User: The target is a DUF3158 family protein from Pasteurellaceae.

Target sequence: MYRELAKKADVNNVLKQLFSHLETEADYQILFEQVHQARTAFMDYQLEMVQRVRASELQHLPIFMIKDKSSSSGGTFLRWRSMHHTGTGETVWQPLLTDSHVPESLRNQLVAVEKDRILVNMQISIFNYILRQLSECASKIEKVENAL

Starting binder: MTLEELEKLFKEYLNLDFISAYKLFKKKVDDVSLEDFVYFVKKHIKLYGKEGFVEFFKKHFKL

The two are predicted to dock like this:
């Protein structure tokens, strides 16, 4: 699932633009918009992943995946939630890996989806950091240009 | 299960309208949408029945 999302959002080509010649404030703003559009496309595909997981064999486990709402960074993250408690993180899925009532094939599917969730969240964190850096650089370059 | 059936369940067994129940749920699970809450309720009822859901909701979300 992660590779499909990264391909659909054209992540490799967008990230390669960080090595382009960036000189003016306009150059930074253009790249900011391209990275922002790639993150938006990637976040739209996060919903696809949630729906695929909810429709998978994992639907029979007492857990579900959500796409959270990011308020400060603008990016969204995938999280596990429990049918039995209000916590998140490892306490949600880890007990199922040692539960004798959970088939081995289903445990393997859960592990595979958790690995994909980690990678998807990593990519959102990378986009958030790049967008912040581009915004800060654009602001600094604008100050330099205005001083002339 | 329809949204009308969910409203009836919350009103009859929990004395809550659906939006009030969602607000209580959000106090402890604040990263979920209304759509996620609907999914949660439907899945919980499918796994554990109406009575199981009602008991769980009372225990964890303070009625």
């Amino acid at each position: 699932m992660y590779r499909e999302l990264a391909k659909k959002a054209d992540v490799n080509n967008v990230l390669k633009q960080l090595f382009s010649h960036l000189e003016t404030e306009a150059d930074y703003q253009i790249l900011f918009e391209q990275v922002h559009q790639a993150r938006t496309a990637f976040m739209d595909y996060q919903l696809e992943m949630v729906q695929r997981v909810r429709a998978s064999e994992l639907q029979h486990l007492p857990i579900f995946m959500i796409k959270d709402k990011s308020s400060s960074s603008g990016g969204t993250f995938l999280r596990w939630r429990s049918m039995h408690h209000t916590g998140t993180g490892e306490t949600v899925w880890q007990p199922l890996l040692t539960d004798s009532h959970v088939p081995e094939s289903l445990r393997n599917q859960l592990v595979a989806v958790e690995k994909d969730r980690i990678l998807v969240n990593m990519q959102i964190s990378i986009f958030n950091y790049i967008l912040r850096q581009l915004s800060e650089c654009a602001s600094k370059i604008e100050k330099v240009e205005n001083a002339l | 299960m329809t949204l009308e059936e969910l409203e009836k369940l919350f009103k009859e067994y929990l004395n809550l309208d659906f939006i009030s129940a969602y607000k209580l749920f959000k106090k402890k699970v604040d990263d979920v949408s209304l759509e996620d809450f609907v999914y949660f309720v439907k899945k919980h009822i499918k796994l554990y029945g109406k009575e199981g859901f009602v008991e769980f909701f009372k225990k964890h979300f303070k009625l």

Reply: Every structure and binding outcome here comes from prediction, not measurement.

User: Is the K28I+F40Y+L47I+Y48A design worse at binding than the starting template?

Reply: Yes, it is predicted to be far worse. In the template, binder Lys28 rests on target Thr86, Phe40 on target Phe64 and Met83, and Tyr48 hydrogen-bonds to target His84, while binder Leu47 is peripheral. The new design cannot be placed reliably. Losing one ring and adding a hydroxyl to another could both hurt.

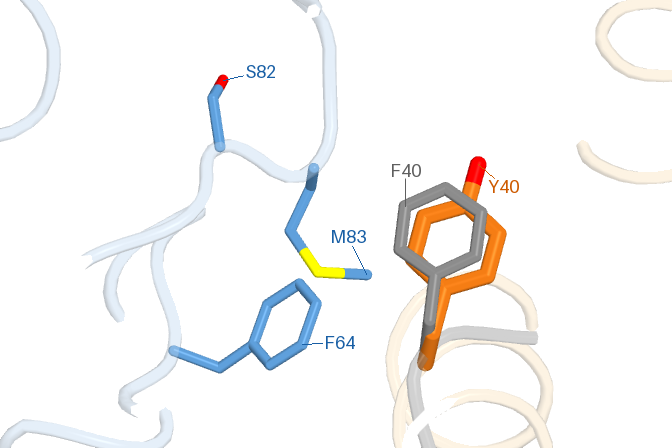
F40Y is shown with the old side chain gray, the new one orange, and target Phe64, Ser82 and Met83 blue. Dashes in these pictures mark polar contacts in a single prediction; the text goes by what most predictions agree on, which may be fewer bonds.

User: I'm deciding whether to order V29A+K58R. Does it bind better or worse?

Reply: Better; predicted binding improves, and this becomes the template. Binder Val29, in a loop, lies against target Arg81 and Thr86, whereas the smaller alanine only grazes that arginine. Binder position 58 makes no lasting contact either way. Some packing disappears elsewhere too, so the contacts don't explain the gain.

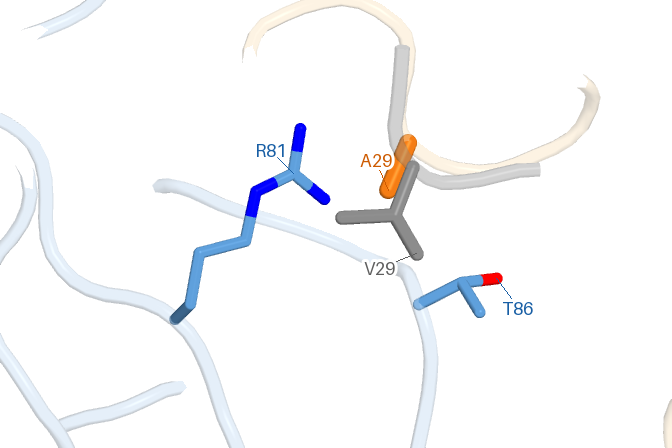
V29A is shown beside target Arg81 and Thr86.

User: What's K28H+D31W likely to do to binding?

Reply: Likely diminish it. Binder Asp31 forms salt bridges with target Arg79 and Arg81, which tryptophan trades for packing against target Phe64, Ile66 and Arg81. Binder His28 scarcely reaches target Thr86, and binder His44 loses its hydrogen bond to the target backbone. A bulky ring may suit this loop poorly, though neither change is isolated.

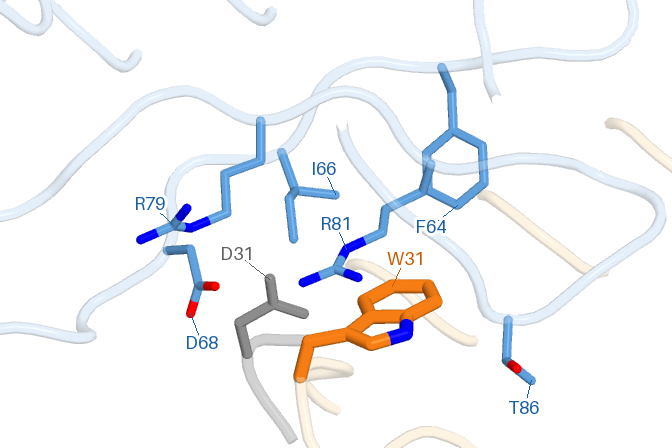
D31W is shown with target Phe64, Ile66, Arg79 and Arg81.

User: Does F25Y weaken or strengthen the association?

Reply: It strengthens it in the prediction and is carried forward. Binder Phe25, in helix 2, has no stable contact, but tyrosine reaches target Thr86. The added hydroxyl probably extends the ring enough to meet this polar loop residue.

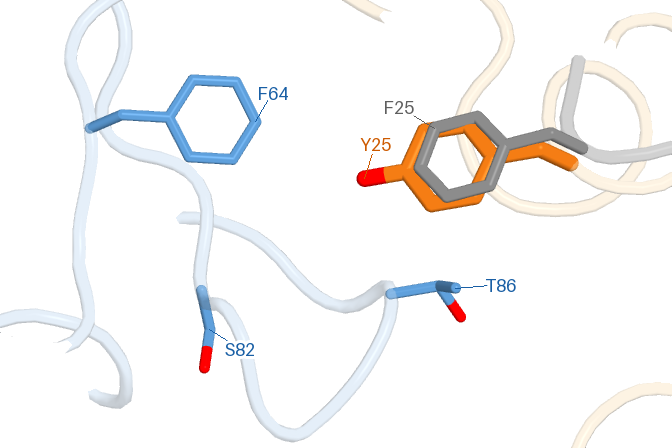
F25Y is shown near target Phe64, Ser82 and Thr86.

User: Is S33D+G52A+F53L+F57M worse at binding than the template?

Reply: No, it is predicted to be better, and all four changes enter the template. Unlike serine, Asp33 in the binder's loop pairs with target Lys69, and binder Glu35 gains a salt bridge to target Arg54. The three helix 4 positions make no lasting target contact before or after. Charge pairing may help, but so might altered packing within the binder.

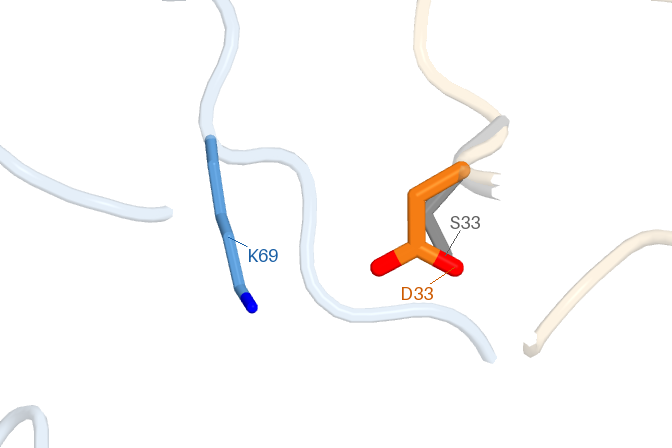
S33D is shown with target Lys69.

User: Would L47D+F56I bind better or worse?

Reply: Worse; computed binding drops. Binder Phe56, in helix 4, covers target His84 and His85, while isoleucine reaches only the first. Binder position 47 stays marginal, and binder Lys43 loses its hydrogen bond to the backbone of target Ile63. Either the missing ring or the new charge could be responsible.

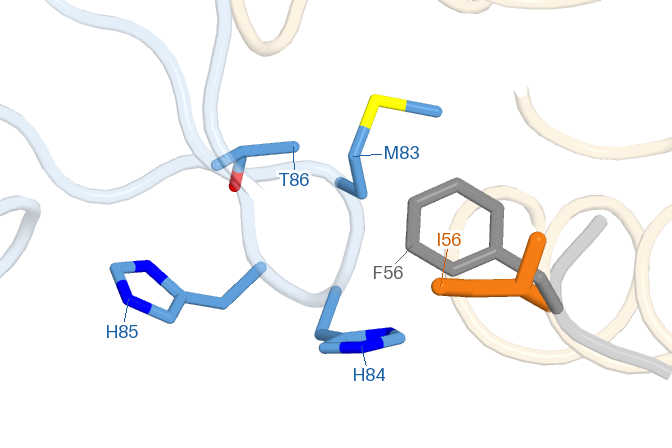
F56I is shown beside target Met83, His84, His85 and Thr86.

User: What's D36Y+Y48Q likely to do?

Reply: Likely diminish binding sharply. Binder Asp36, in helix 3, forms a salt bridge with target Arg54. Tyrosine lies against that arginine and hydrogen-bonds to the backbone of target Lys67, but carries no charge. Binder Gln48 gives up the tyrosine's hydrogen bond and packing with target His84. The added contacts apparently cannot repay these losses.

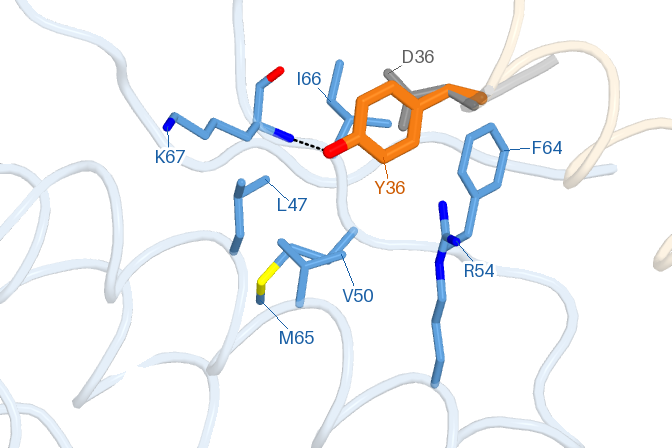
D36Y is shown among target Arg54, Ile66 and Lys67.

User: Does K28A+K46M weaken or strengthen the association?

Reply: It is predicted to do neither, so the template stays. Alanine at binder position 28 still meets target Thr86, and position 46 only brushes target Gln59 either way. Neither lysine's charge seems necessary.

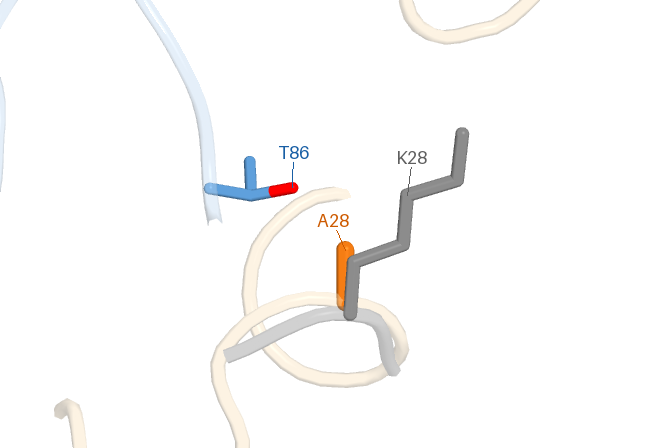
K28A is shown next to target Thr86.

User: Is D33S+E35H+D36P+Y39F worse at binding?

Reply: Yes, much worse by prediction, with no dependable bound structure. The changes remove the acids that pair with target Lys69 and Arg54, plus the hydroxyl of binder Tyr39, which sits against target Arg54 and Phe64. Lost charge pairing is a plausible cause, and proline may also distort helix 3.

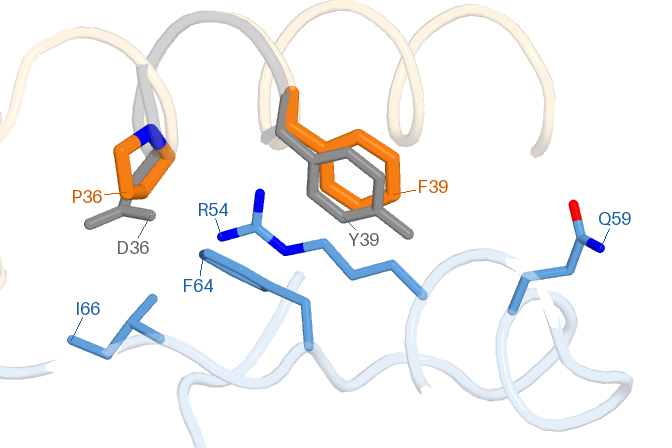
Y39F and D36P are overlaid on the template's pose, with target Arg54, Gln59, Phe64 and Ile66.

User: I'm considering A29S+D31K+D36P+L47E. Better or worse?

Reply: Far worse; predicted binding collapses and the binder's placement is uncertain. Binder Ala29 and Leu47 are marginal in the template, but its Asp31 and Asp36 pair with target Arg81 and Arg54, respectively. Both acids are now gone, and the new lysine may repel the nearby arginine.

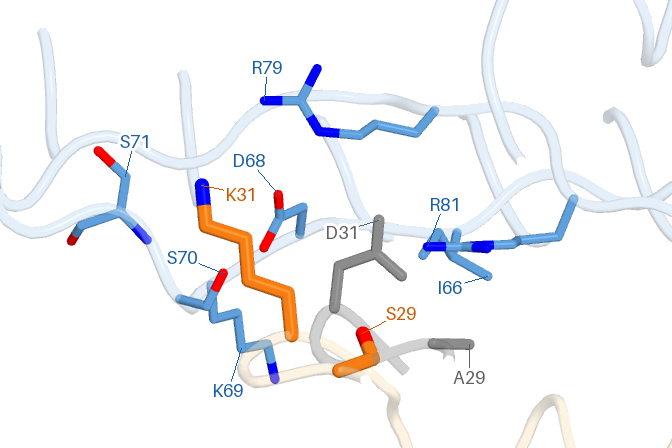
D31K and A29S are overlaid on the template's pose, near target Asp68, Arg79 and Arg81.

User: What should V32L+D36A do to binding?

Reply: It is expected to diminish it greatly. Binder Ala36 keeps the contact with target Ile66 but cannot bridge to target Arg54. Binder position 32, enlarged to leucine, moves from target Arg81 to Phe64. The missing salt bridge is the likelier cause, though the loop change may contribute.

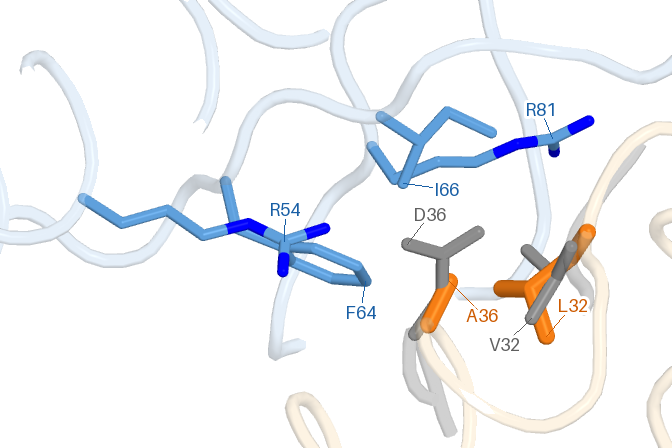
D36A and V32L are shown with target Arg54, Phe64, Ile66 and Arg81.

User: Does D30Q+D36Y weaken or strengthen the association?

Reply: It weakens it severely in the prediction, leaving no trustworthy pose. In the template, binder Asp30 only skims target Ser70 and Arg81, so suspicion falls mainly on losing binder Asp36 and its pairing with target Arg54.

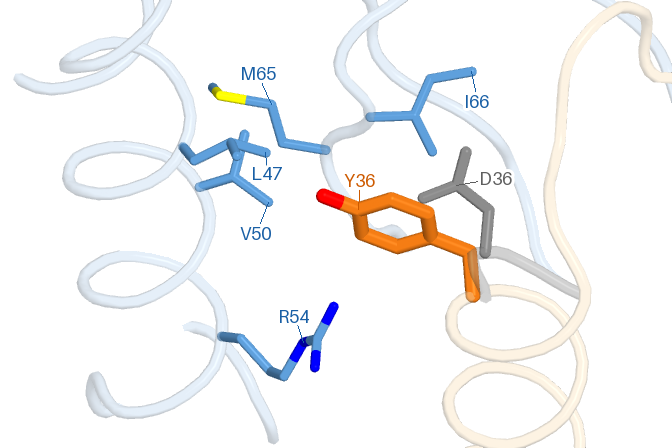
D36Y is shown near target Val50, Arg54 and Ile66.

User: Is D36F alone worse than the template?

Reply: Yes, it is predicted to be far worse. Phenylalanine finds hydrophobic partners in target Val50 and Ile66 but forfeits the salt bridge to target Arg54. This isolates binder position 36, and together with the alanine, proline and tyrosine designs it suggests that the site needs negative charge more than added surface.

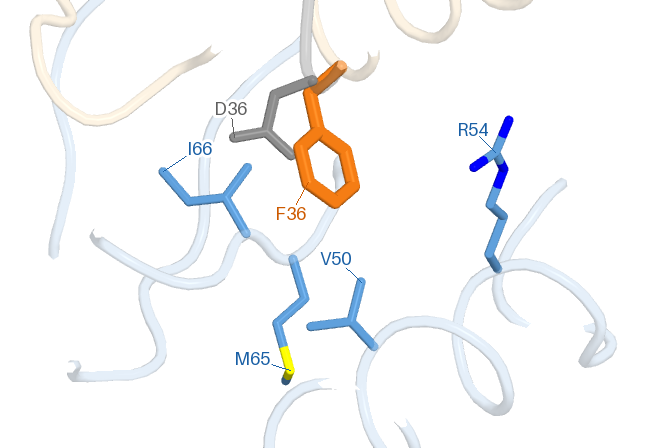
D36F is shown with target Val50, Arg54, Met65 and Ile66.

User: If I order Y39R+H44Y, should I expect better or worse binding?

Reply: Expect much worse; no convincing complex emerges. Binder Tyr39 normally lies against target Arg54 and Phe64, where an arginine would bring like charges together. Binder His44 packs with target Met83 and hydrogen-bonds to its backbone, a fit the longer tyrosine may not reproduce. Either change could account for the drop.

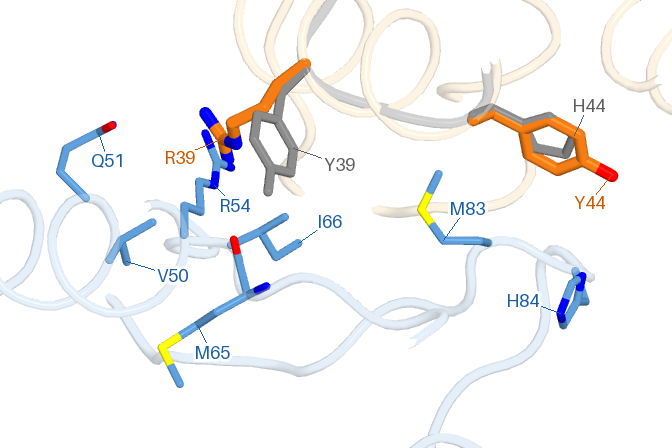
H44Y and Y39R are overlaid on the template's pose, with target Arg54, Met83 and His84.

User: What's D33E+E35I+Y39V+Y48E likely to do?

Reply: Likely diminish binding by a wide margin. Binder Glu33 preserves the salt bridge to target Lys69, and Glu48 still hydrogen-bonds to target His84. However, binder Ile35 loses the pairing with target Arg54, and Val39 no longer reaches target Phe64. Those helix 3 losses offer the most direct explanation, though the four effects cannot be separated.

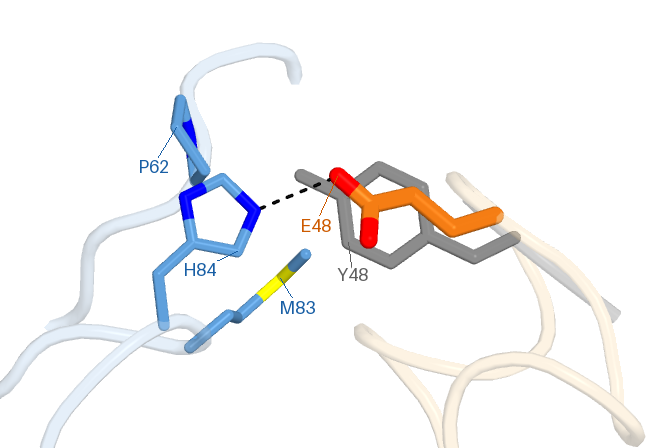
Y48E is shown beside target Pro62, Met83 and His84.

User: Does L24A+D31G weaken or strengthen the association?

Reply: Neither, as modelled, and the template is unchanged. Binder position 24 stays off the interface. Glycine loses binder Asp31's salt bridge to target Arg81, but also removes a like charge beside target Asp68, and binder Asp30 gains a backbone hydrogen bond to that arginine. These effects may cancel. Binder Asp33's salt bridge and His44's hydrogen bond also vanish, without a net cost.

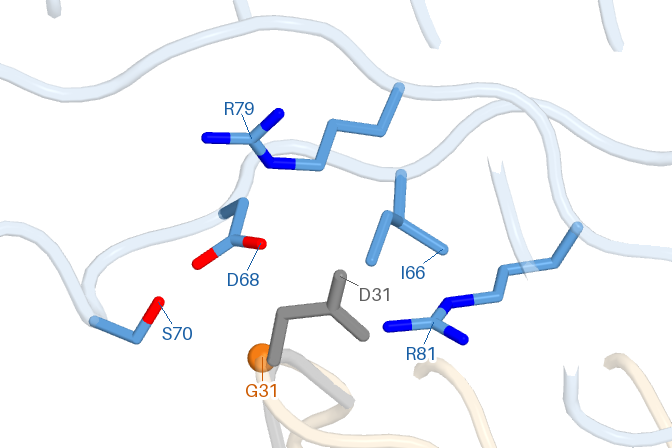
D31G is shown with target Ile66, Asp68, Arg79 and Arg81.

User: Is K43H+H60F worse at binding?

Reply: Yes, computed binding is far worse. Binder Lys43, in helix 3, hydrogen-bonds to the backbone of target Gln59, Leu61 and Ile63. Histidine, shorter and mostly neutral, probably cannot do the same. The binder shifts, putting its His43 against target Tyr2 and Leu119 and breaking its Glu35 salt bridge. Binder position 60 makes only glancing contacts in either pose, which points to the lysine as the greater loss.

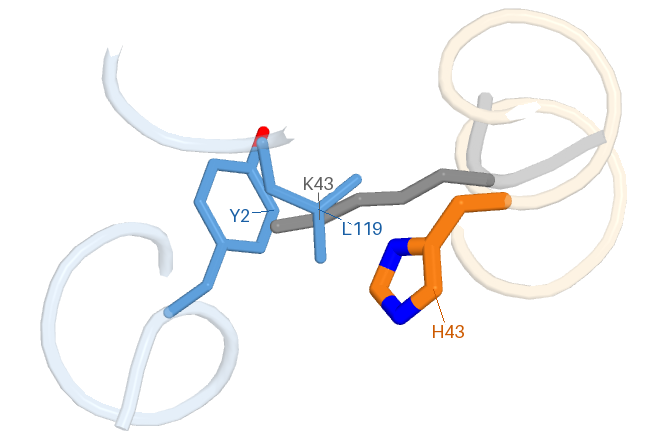
K43H is shown with target Tyr2 and Leu119, the old binder overlaid on the new pose.

User: Would K23R+V38A+V41S+K62G bind better or worse?

Reply: Neither; predicted binding is about the same, and the changes are not kept. None of these binder positions holds a contact with the target before or after. Binder Phe61 picks up target Thr86 with no evident benefit.

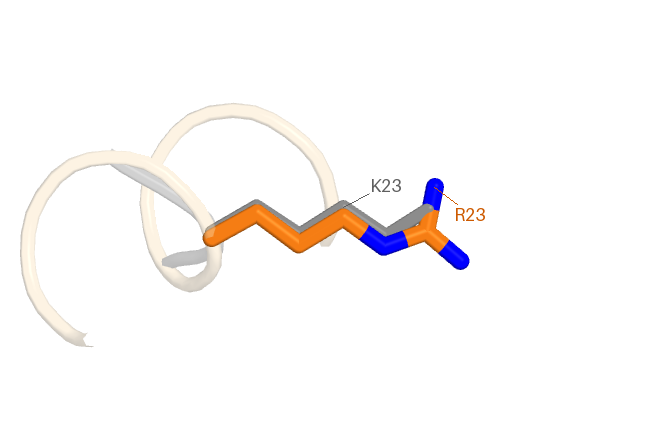
K23R is shown with no target residue close enough to draw.

User: Which design is best overall?

Reply: The template carrying F25Y+V29A+S33D+G52A+F53L+F57M+K58R. It is predicted to bind far better than the start, with a confidently modelled interface.

Its sequence: MTLEELEKLFKEYLNLDFISAYKLYKKKADDVDLEDFVYFVKKHIKLYGKEALVEFMRKHFKL

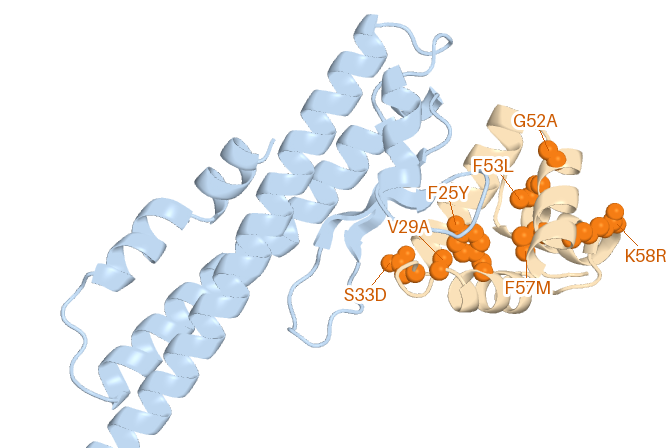
The final complex shows the target in pale blue and the binder in pale orange, with side chains that differ from the start as orange spheres.

User: What does this target want from a binder?

Reply: The predictions favor an interface built on binder helix 3. The clearest preference is for Asp36 facing target Arg54, with binder Glu35 sharing that partner. Evidence from combined changes also favors a long, positive Lys43 to reach the target backbone, and an aromatic Tyr39 against target Arg54 and Phe64.

Around the target loop from Met83 to Thr86, the predictions favor rings: binder Phe40, His44, Tyr48, Phe56 and Tyr25, of which only Tyr25 is shown to help on its own. In the binder's loop, Ala29 and Asp33 accompany gains, although Asp33's salt bridge appears dispensable. Binder Lys28 and Asp31 can give way to small residues.

The predictions argue against replacing binder Asp36 with a neutral side chain, even one that adds contacts. With less certainty, they also disfavor shortening Lys43, trimming the interface rings, or placing positive charge beside the target's arginines.